Designing a nanobody against mouse thymic stromal lymphopoietin

The target, mouse thymic stromal lymphopoietin: YNFSNCNFTSITKIYCNIIFHDLTGDLKGAKFEQIEDCESKPACLLKIEYYTLNPIPGCPSLPDKTFARRTREALNDHCPGYPETERNDGTQEMAQEVQNICLNQTSQILRLWYSFMQSPE

The starting nanobody: QGQLVESGGGLVQPGGSLRLSCADAGSSKGIISEAWYRQAPGKERELVARIINGRFPNYADFVKGRFTISRDNAKSTLYLQMNSLKPEDTAMYYCARLTLGPYSVDEYWGQGTRVTVSA

The two are predicted to dock like this:
């Protein structure tokens, strides 16, 4: 999908008013093992979508978290032609939940949103 | 390590106004959000207003247009303009800042400033 077509002003408002709260609720004192980055709002949304909406080993709950559902809604609502994809509803047996892995992934997503806010369109 | 210092609290009559300030003695790098919280005696601390990346204010429902959060980037100072104050606004007011370090997310709090609204 080409994220250059998204309404970045609307997505920024949704991030600041809704997603930010759910994303940051448990991250105080969290540490990053690796820093993901991006240089434009479309490139940042590409990575935000990838890291937020795809399940990973050790954090199968990630796509079902409130901030992840809100991210999907924002893309559906403000990215013309964005495809709707079915979420896993518990059929994926990747691995048991490991809190450190989920916190690290959530921290990476926060870094990508920070870069989104600072990046040109 | 940044230190947040609130000022501008005091005693005011109902319907009055106060302007709270929150200054940072340290660096302003990596700020994700800045916020005002309040805590009345015997109650849990609650969000009053937040500004994300210095651009987008968000307010608790009870504010209803009475308060305005703003930031002076040149002075690294966060403000809360409080108008139409009510007795239920009586509380200790705290500023808070969330920052991205190179390898961590860090939260900073001030010591608070007291606001008393009474006749």

The site combined a helical surface, including the target's Cys16, Phe20, Thr24, Leu110, Tyr114 and Met117, with a loop running from Lys28 to Gln34. The nanobody's first two binding loops, CDR1 and CDR2, lay against the helices, while CDR3 also paired with the target loop through backbone hydrogen bonds. Residues are numbered sequentially along each chain, not by an antibody scheme. Every structure and outcome here was computed, and none was measured.

1. The first variant changed serine 104 to tryptophan in CDR3, where the serine had only grazed the target's Ala30, Lys31 and Phe32. Predicted stability was about the same, so the starting design remained the running best. The tryptophan rested against target Lys31, but several contacts elsewhere were lost, perhaps offsetting the gain.

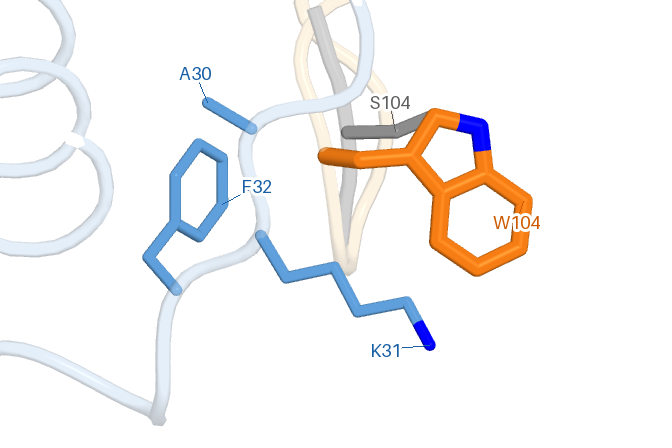
Serine 104 to tryptophan, with the old side chain in gray, the new one in orange and the target's Ala30, Lys31 and Phe32 in blue. Throughout, dashed lines are the polar contacts of just the one model drawn; the discussion ignores those that don't recur across predictions.

2. Three substitutions came together: arginine 50 to glutamine and isoleucine 52 to alanine in CDR2, and leucine 98 to serine in CDR3. Arg50 had touched the target's Phe20, Ile52 its Cys16 and Phe20, and Leu98 its Thr24. The combination was predicted to destabilize the complex greatly and was dropped. No reliable binding arrangement emerged, though shortening all three side chains probably removed much of the packing against this helix.

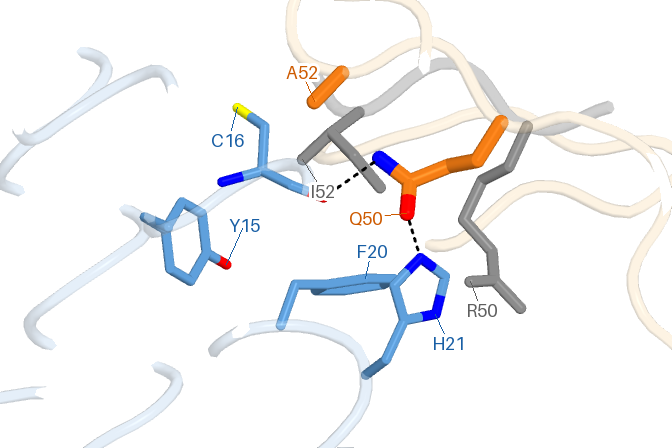
Arginine 50 to glutamine and isoleucine 52 to alanine, beside the target's Tyr15, Cys16, Phe20 and His21.

3. Changing asparagine 53 to phenylalanine altered a CDR2 residue that lay against the target's Met117. A large destabilization was predicted, and the asparagine stayed. The nanobody could not be placed with confidence, so it is only an inference that a rigid, nonpolar ring fitted poorly where a small amide had been.

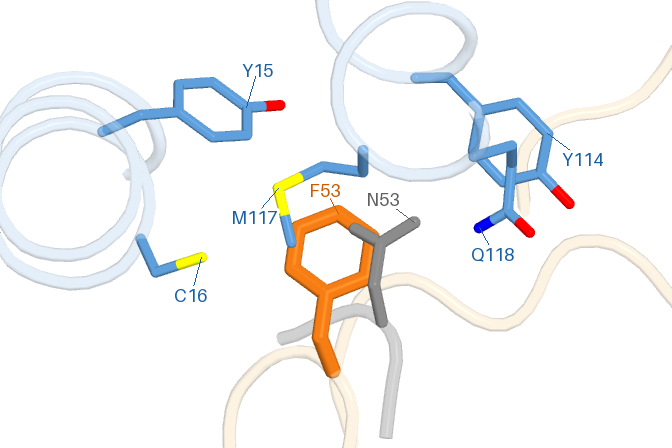
Asparagine 53 to phenylalanine, with the target's Tyr15, Cys16, Tyr114, Met117 and Gln118.

4. In CDR2, phenylalanine 56 to methionine replaced a ring that covered the target's Thr12, Lys13 and Cys16. The complex was predicted to be about as stable as before, and the substitution was not kept. Methionine reached the same residues, suggesting that this patch did not require an aromatic ring.

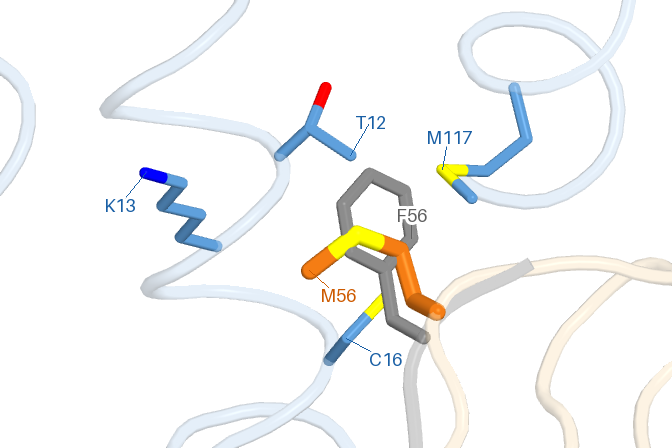
Phenylalanine 56 to methionine, near the target's Thr12, Lys13, Cys16 and Met117.

5. The next substitution was asparagine 58 to glutamate, at a CDR2 position that had hydrogen-bonded to the target's Asn17. It made little predicted difference, and the running best stood. Glutamate only brushed Asn17, while CDR3 gained contacts with target Lys31 and Gln34. Either the lost bond mattered little or those gains compensated.

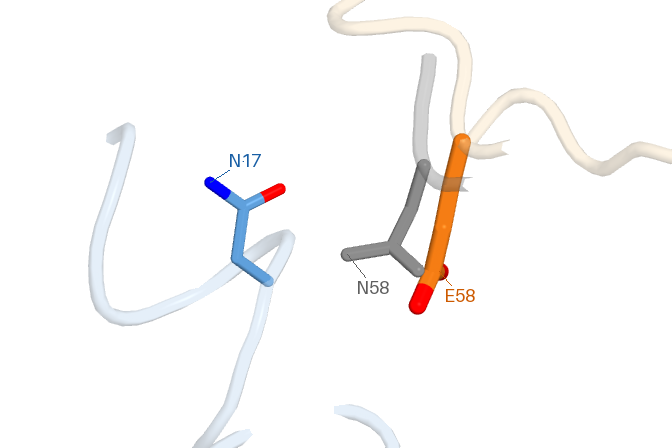
Asparagine 58 to glutamate, next to the target's Asn17.

6. Isoleucine 52 to leucine moved a branch in the CDR2 side chain lying on the target's Cys16 and Phe20. Predicted stability hardly shifted, and isoleucine was retained. Leucine held both contacts and added target Tyr15, although binder Ile32 lost touch with Phe20. The two hydrophobic shapes seemed to serve equally well.

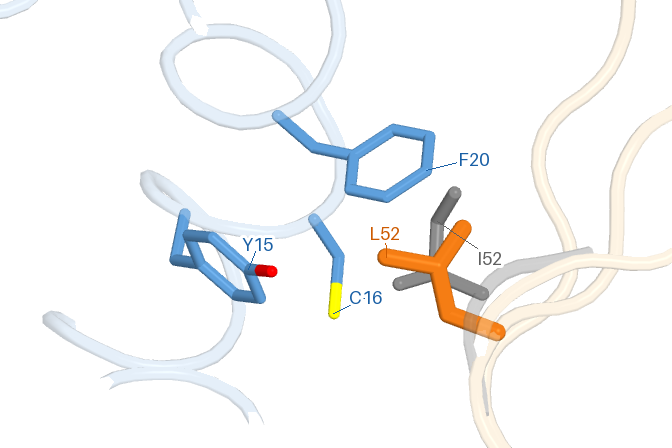
Isoleucine 52 to leucine, with the target's Tyr15, Cys16 and Phe20.

7. In CDR3, tyrosine 103 to leucine changed a residue whose backbone was hydrogen-bonded to that of the target's Phe32. The variant was predicted neither to stabilize nor to destabilize the complex appreciably, and was set aside. Leucine kept the bond and leaned on target Glu33. The backbone probably did most of the work here.

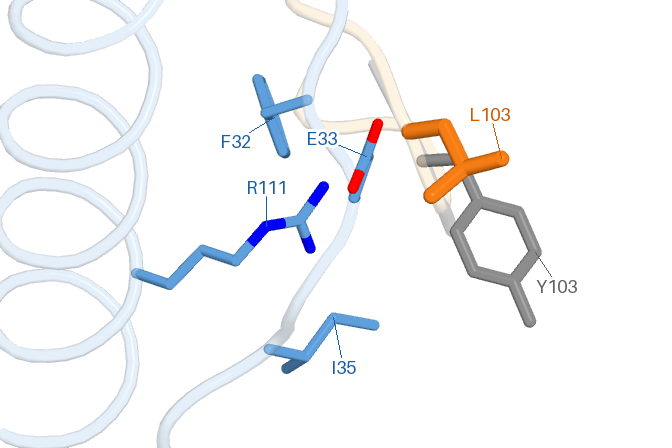
Tyrosine 103 to leucine, beside the target's Phe32, Glu33, Ile35 and Arg111.

8. This variant combined isoleucine 52 to tryptophan, phenylalanine 56 to arginine and proline 102 to glutamine. The two CDR2 residues had together covered the target's Thr12, Lys13, Cys16 and Phe20, while Pro102 in CDR3 skimmed its Ile35 and Arg111. The prediction was essentially unchanged, and none was kept. Trp52 and Arg56 preserved their positions' contacts, respectively adding packing against target Met117 and a hydrogen bond to target Asn17, while Gln102 stayed peripheral. There was apparently room for large side chains.

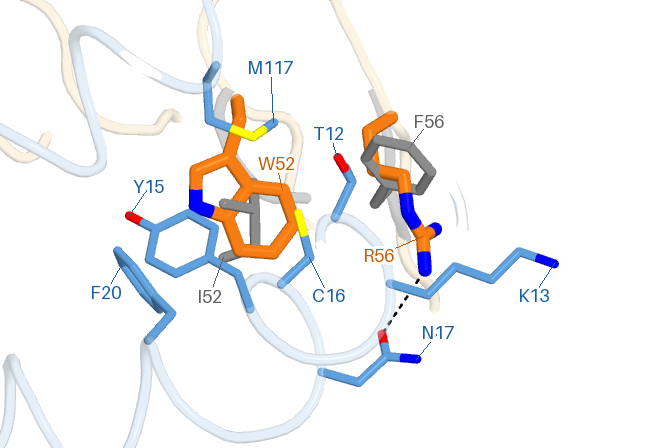
Phenylalanine 56 to arginine and isoleucine 52 to tryptophan, among target residues including Lys13, Cys16, Asn17, Phe20 and Met117.

9. Glycine 30 to alanine added a methyl group in CDR1, where glycine had scarcely reached the target's Tyr114. Computed stability stayed level, so glycine remained. Alanine met Tyr114, and binder Asn53 gained hydrogen bonds nearby, but packing against target Lys13, Leu27 and Leu110 was reduced, possibly an even trade.

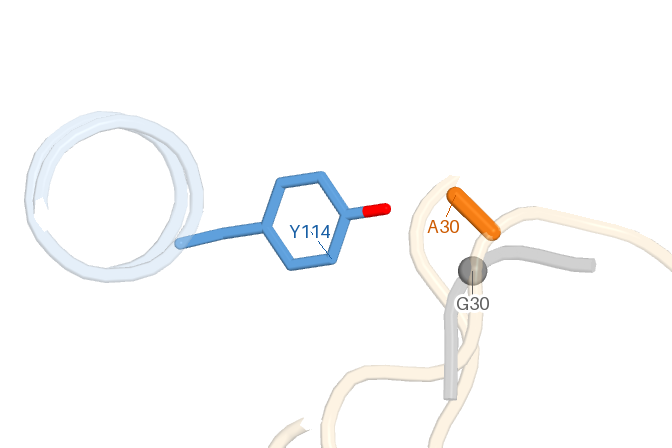
Glycine 30 to alanine, next to the target's Tyr114.

10. Proline 102 to tyrosine changed a CDR3 residue in glancing contact with the target's Ile35 and Arg111. It was predicted to be roughly neutral and was not adopted. Tyrosine lay against target Gln34, and its backbone hydrogen-bonded to Arg111. Extra contacts at this edge appeared to be worth little.

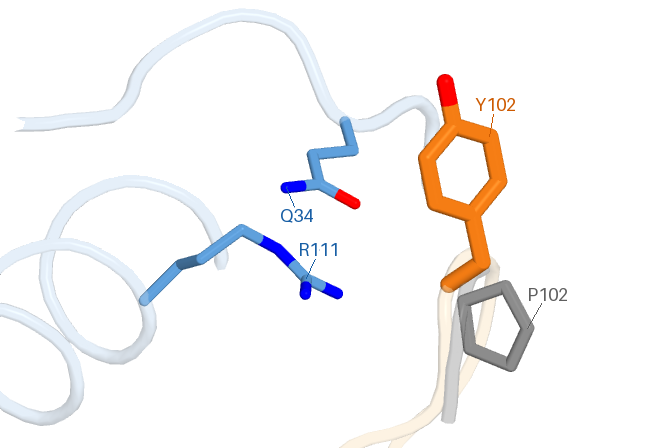
Proline 102 to tyrosine, with the target's Gln34 and Arg111.

11. Near the base of CDR3, leucine 98 to asparagine replaced the side chain resting on the target's Thr24. This was predicted to destabilize the complex severely, and leucine stayed. The model gave no dependable placement from which to read contacts. Asparagine is close to leucine in size but polar, so the position probably needed a hydrophobic group, either to meet the target or to support the loop.

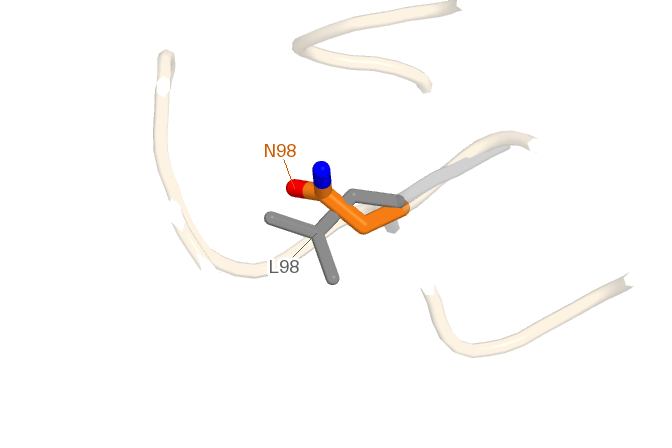
Leucine 98 to asparagine, with the old binder overlaid on the new pose and no target residue near enough to draw.

12. Serine 104 to valine revisited the CDR3 position that lightly touched the target's Ala30, Lys31 and Phe32. No clear change in stability was predicted, and the running best held. Valine contacted target Gly29 and Lys31, while the salt bridge from binder Glu107 to target Lys28 disappeared. As with tryptophan, local gains may have been cancelled elsewhere.

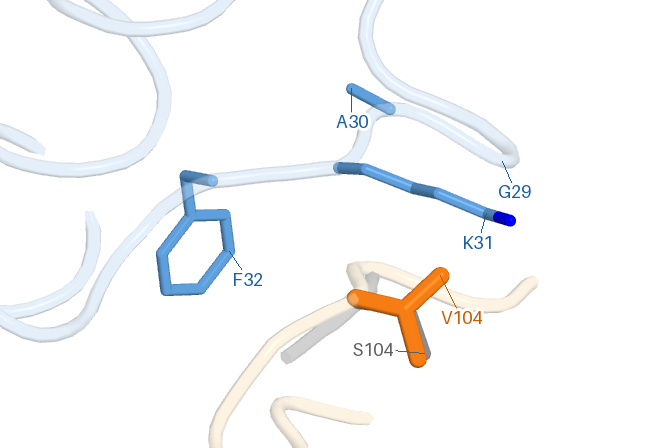
Serine 104 to valine, alongside the target's Gly29, Ala30, Lys31 and Phe32.

13. Isoleucine 31 to methionine and isoleucine 32 to methionine in CDR1 came with glycine 101 to aspartate in CDR3. Ile31 had grazed the target's Tyr114, Ile32 had sat against its Phe20 and Leu110, and the Gly101 backbone had bonded to its Arg111. The set was predicted to destabilize the complex and was discarded. With the binding geometry uncertain, disturbed CDR1 packing could not be distinguished from the cost of losing a flexible glycine.

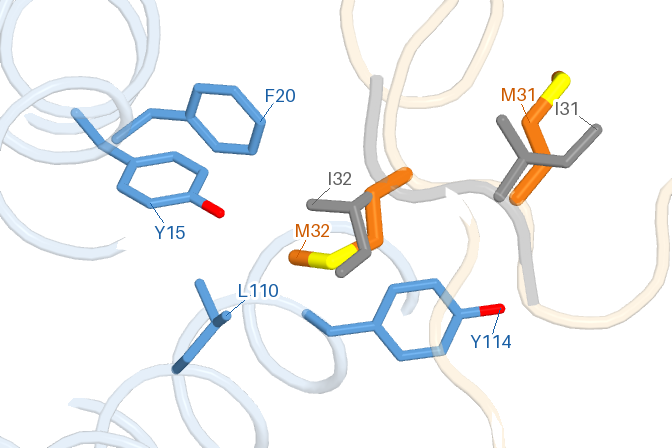
Isoleucine 32 to methionine and isoleucine 31 to methionine, with the target's Tyr15, Phe20, Leu110 and Tyr114.

14. Another variant joined asparagine 53 to glutamine and asparagine 58 to glutamate in CDR2 with proline 102 to alanine in CDR3. Asn53 had touched the target's Met117, Asn58 had bonded to its Asn17, and Pro102 had made only marginal contact. Together they were predicted to stabilize the complex, and this became the running best. Gln53 lay against target Tyr114 and Met117 and hydrogen-bonded to the Tyr114 backbone, Glu58 bonded to target His21, and Ala102 remained peripheral. Binder Gly30 and Arg50 also gained contacts with Tyr114 and His21, respectively. The longer reach of Gln53 and Glu58 may have helped, but Glu58 alone had been neutral, and no single substitution could be credited.

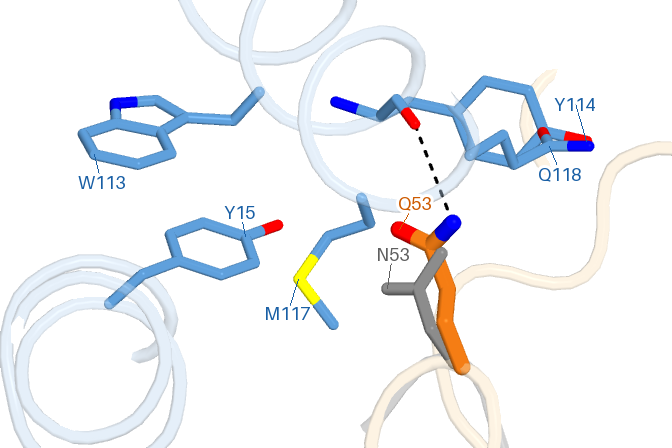
Asparagine 53 to glutamine, with the target's Tyr15, Trp113, Tyr114, Met117 and Gln118.

15. On that background, glycine 101 to glutamate changed the CDR3 residue whose backbone bonded to the target's Arg111. The prediction was a less stable complex, so glycine was retained. The backbone bond survived, but glutamate formed no salt bridge with Arg111, and binder Val105 lost its packing against target Phe32. A side chain here may have restricted the shape of the loop.

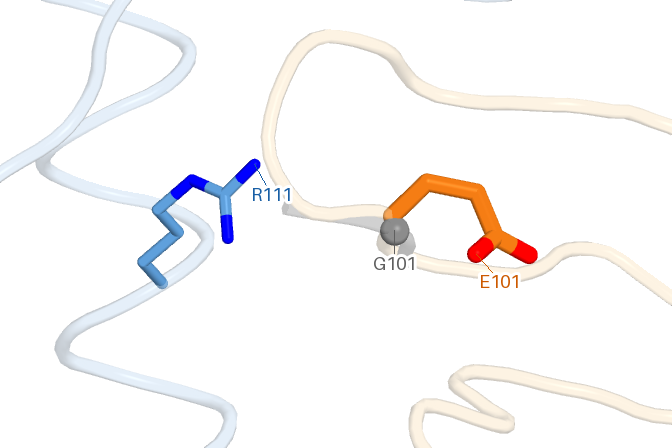
Glycine 101 to glutamate, beside the target's Arg111.

16. In CDR1, isoleucine 32 to leucine altered a side chain that by now touched the target's Phe20, Leu110 and Tyr114. The substitution was predicted to stabilize the complex and was carried forward. Leucine had the same partners, and binder Val105 lost a backbone bond to target Gly29, so the contacts did not explain the gain. Leucine's branching may simply have fitted this hydrophobic patch better.

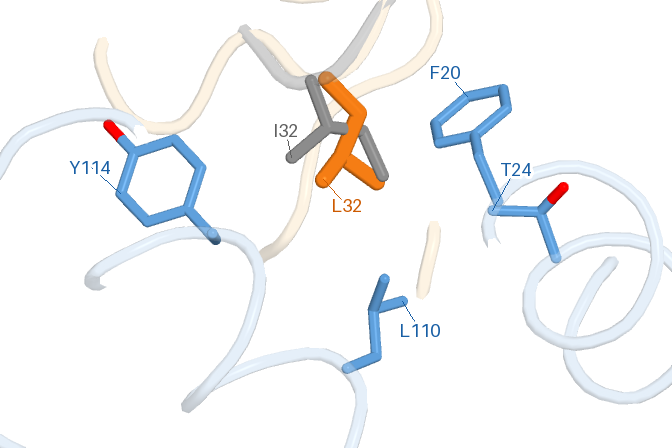
Isoleucine 32 to leucine, among the target's Phe20, Thr24, Leu110 and Tyr114.

17. Arginine 55 to isoleucine replaced a charged CDR2 residue lying against the target's Met117. A more stable complex was predicted, making this the running best. Isoleucine kept that contact, binder Phe56 shifted from target Thr12 to Asn17, and the Glu58 bond to target His21, which varied between models, reappeared. A hydrophobic side chain plausibly suited methionine better, and it removed a positive charge that had approached target Lys41 in some models.

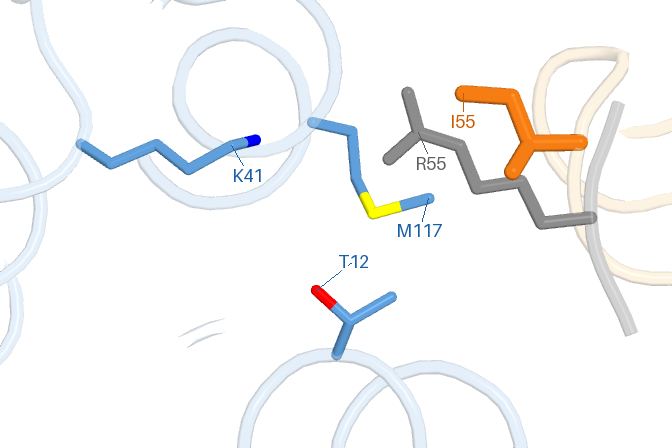
Arginine 55 to isoleucine, with the target's Thr12, Lys41 and Met117.

18. Arginine 50 to asparagine in CDR2 accompanied glycine 101 to tryptophan and alanine 102 to methionine in CDR3. In the running best, Arg50 rested on the target's His21, the Gly101 backbone bonded to its Gln34, and Ala102 skimmed its loop. The trio was predicted to destabilize the complex and was rejected. Asn50 hardly reached the helix, Trp101 found no consistent partner, and Met102 stayed marginal. Lost packing at 50 or lost flexibility at 101 could each have contributed.

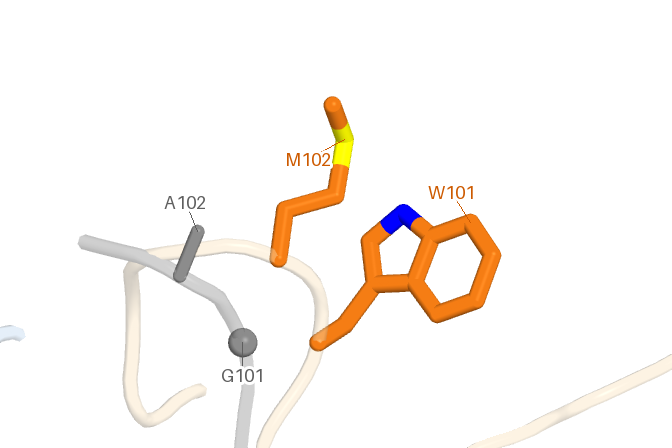
Alanine 102 to methionine and glycine 101 to tryptophan, with no target residue close enough to be shown.

19. Glutamine 53 to asparagine and isoleucine 55 to arginine in CDR2 were combined with tyrosine 103 to valine in CDR3. Gln53 had engaged the target's Tyr114, Met117 and Gln118, Ile55 its Met117, and Tyr103 its Phe32 backbone. Destabilization was predicted, and the running best stood. Asn53 still reached Met117 and Gln118 but not Tyr114, Arg55 made no lasting contact, and Val103 kept the backbone bond. The CDR2 reversions seemed the likelier cause, given the earlier result at 55, though this variant did not separate the three.

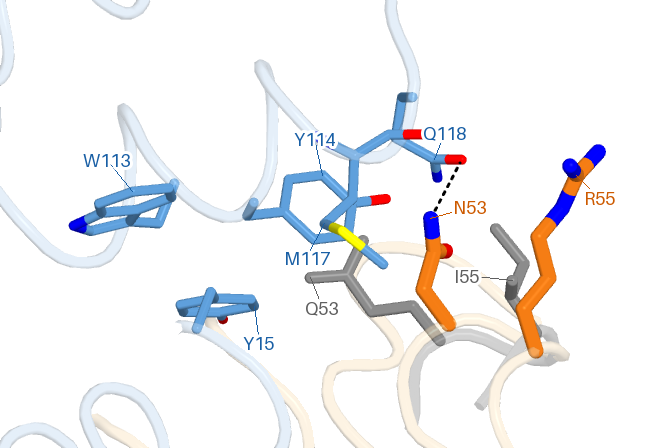
Glutamine 53 to asparagine and isoleucine 55 to arginine, near the target's Tyr15, Trp113, Tyr114, Met117 and Gln118.

The best design overall was variant 17: QGQLVESGGGLVQPGGSLRLSCADAGSSKGILSEAWYRQAPGKERELVARIIQGIFPEYADFVKGRFTISRDNAKSTLYLQMNSLKPEDTAMYYCARLTLGAYSVDEYWGQGTRVTVSA

It carried isoleucine 32 to leucine, asparagine 53 to glutamine, arginine 55 to isoleucine, asparagine 58 to glutamate and proline 102 to alanine. Its complex was predicted to be far more stable than the starting one, and its interface was modelled with confidence.

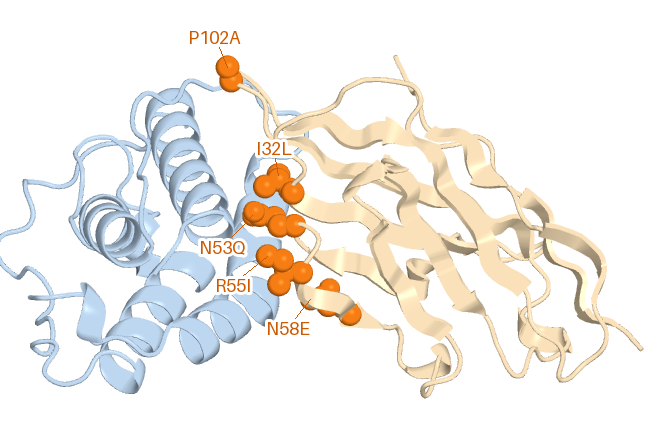
The whole final complex, with the target in pale blue, the binder in pale orange and the side chains that differ from the start as orange spheres.

Against this target, the predictions favored hydrophobic cover for the helices. Binder Leu32 met the target's Phe20, Leu110 and Tyr114, Ile55 its Met117, and Leu98 its Thr24, and each choice was supported by a single substitution. Binder positions 52 and 56 covered the area around target Cys16 and accepted several sizeable side chains. Alongside this packing, the favored design used Gln53 to hydrogen-bond with target Tyr114 and Gln118, and Glu58 to reach target His21, although their benefit appeared only in combination with each other and Ala102.

Along the target loop, the predictions favored a CDR3 with glycine at 101 and backbone pairing at 103, while side chains at 102 to 104 mattered little when changed alone. Binder Leu100 and Val105 lay against target Phe32, and Glu107 formed a salt bridge with target Lys28, but none of these was varied. The changes to avoid, on these predictions, were a polar residue at 98, an aromatic ring at 53, a positive charge at 55, a side chain at 101, and shortening 50, 52 and 98 together.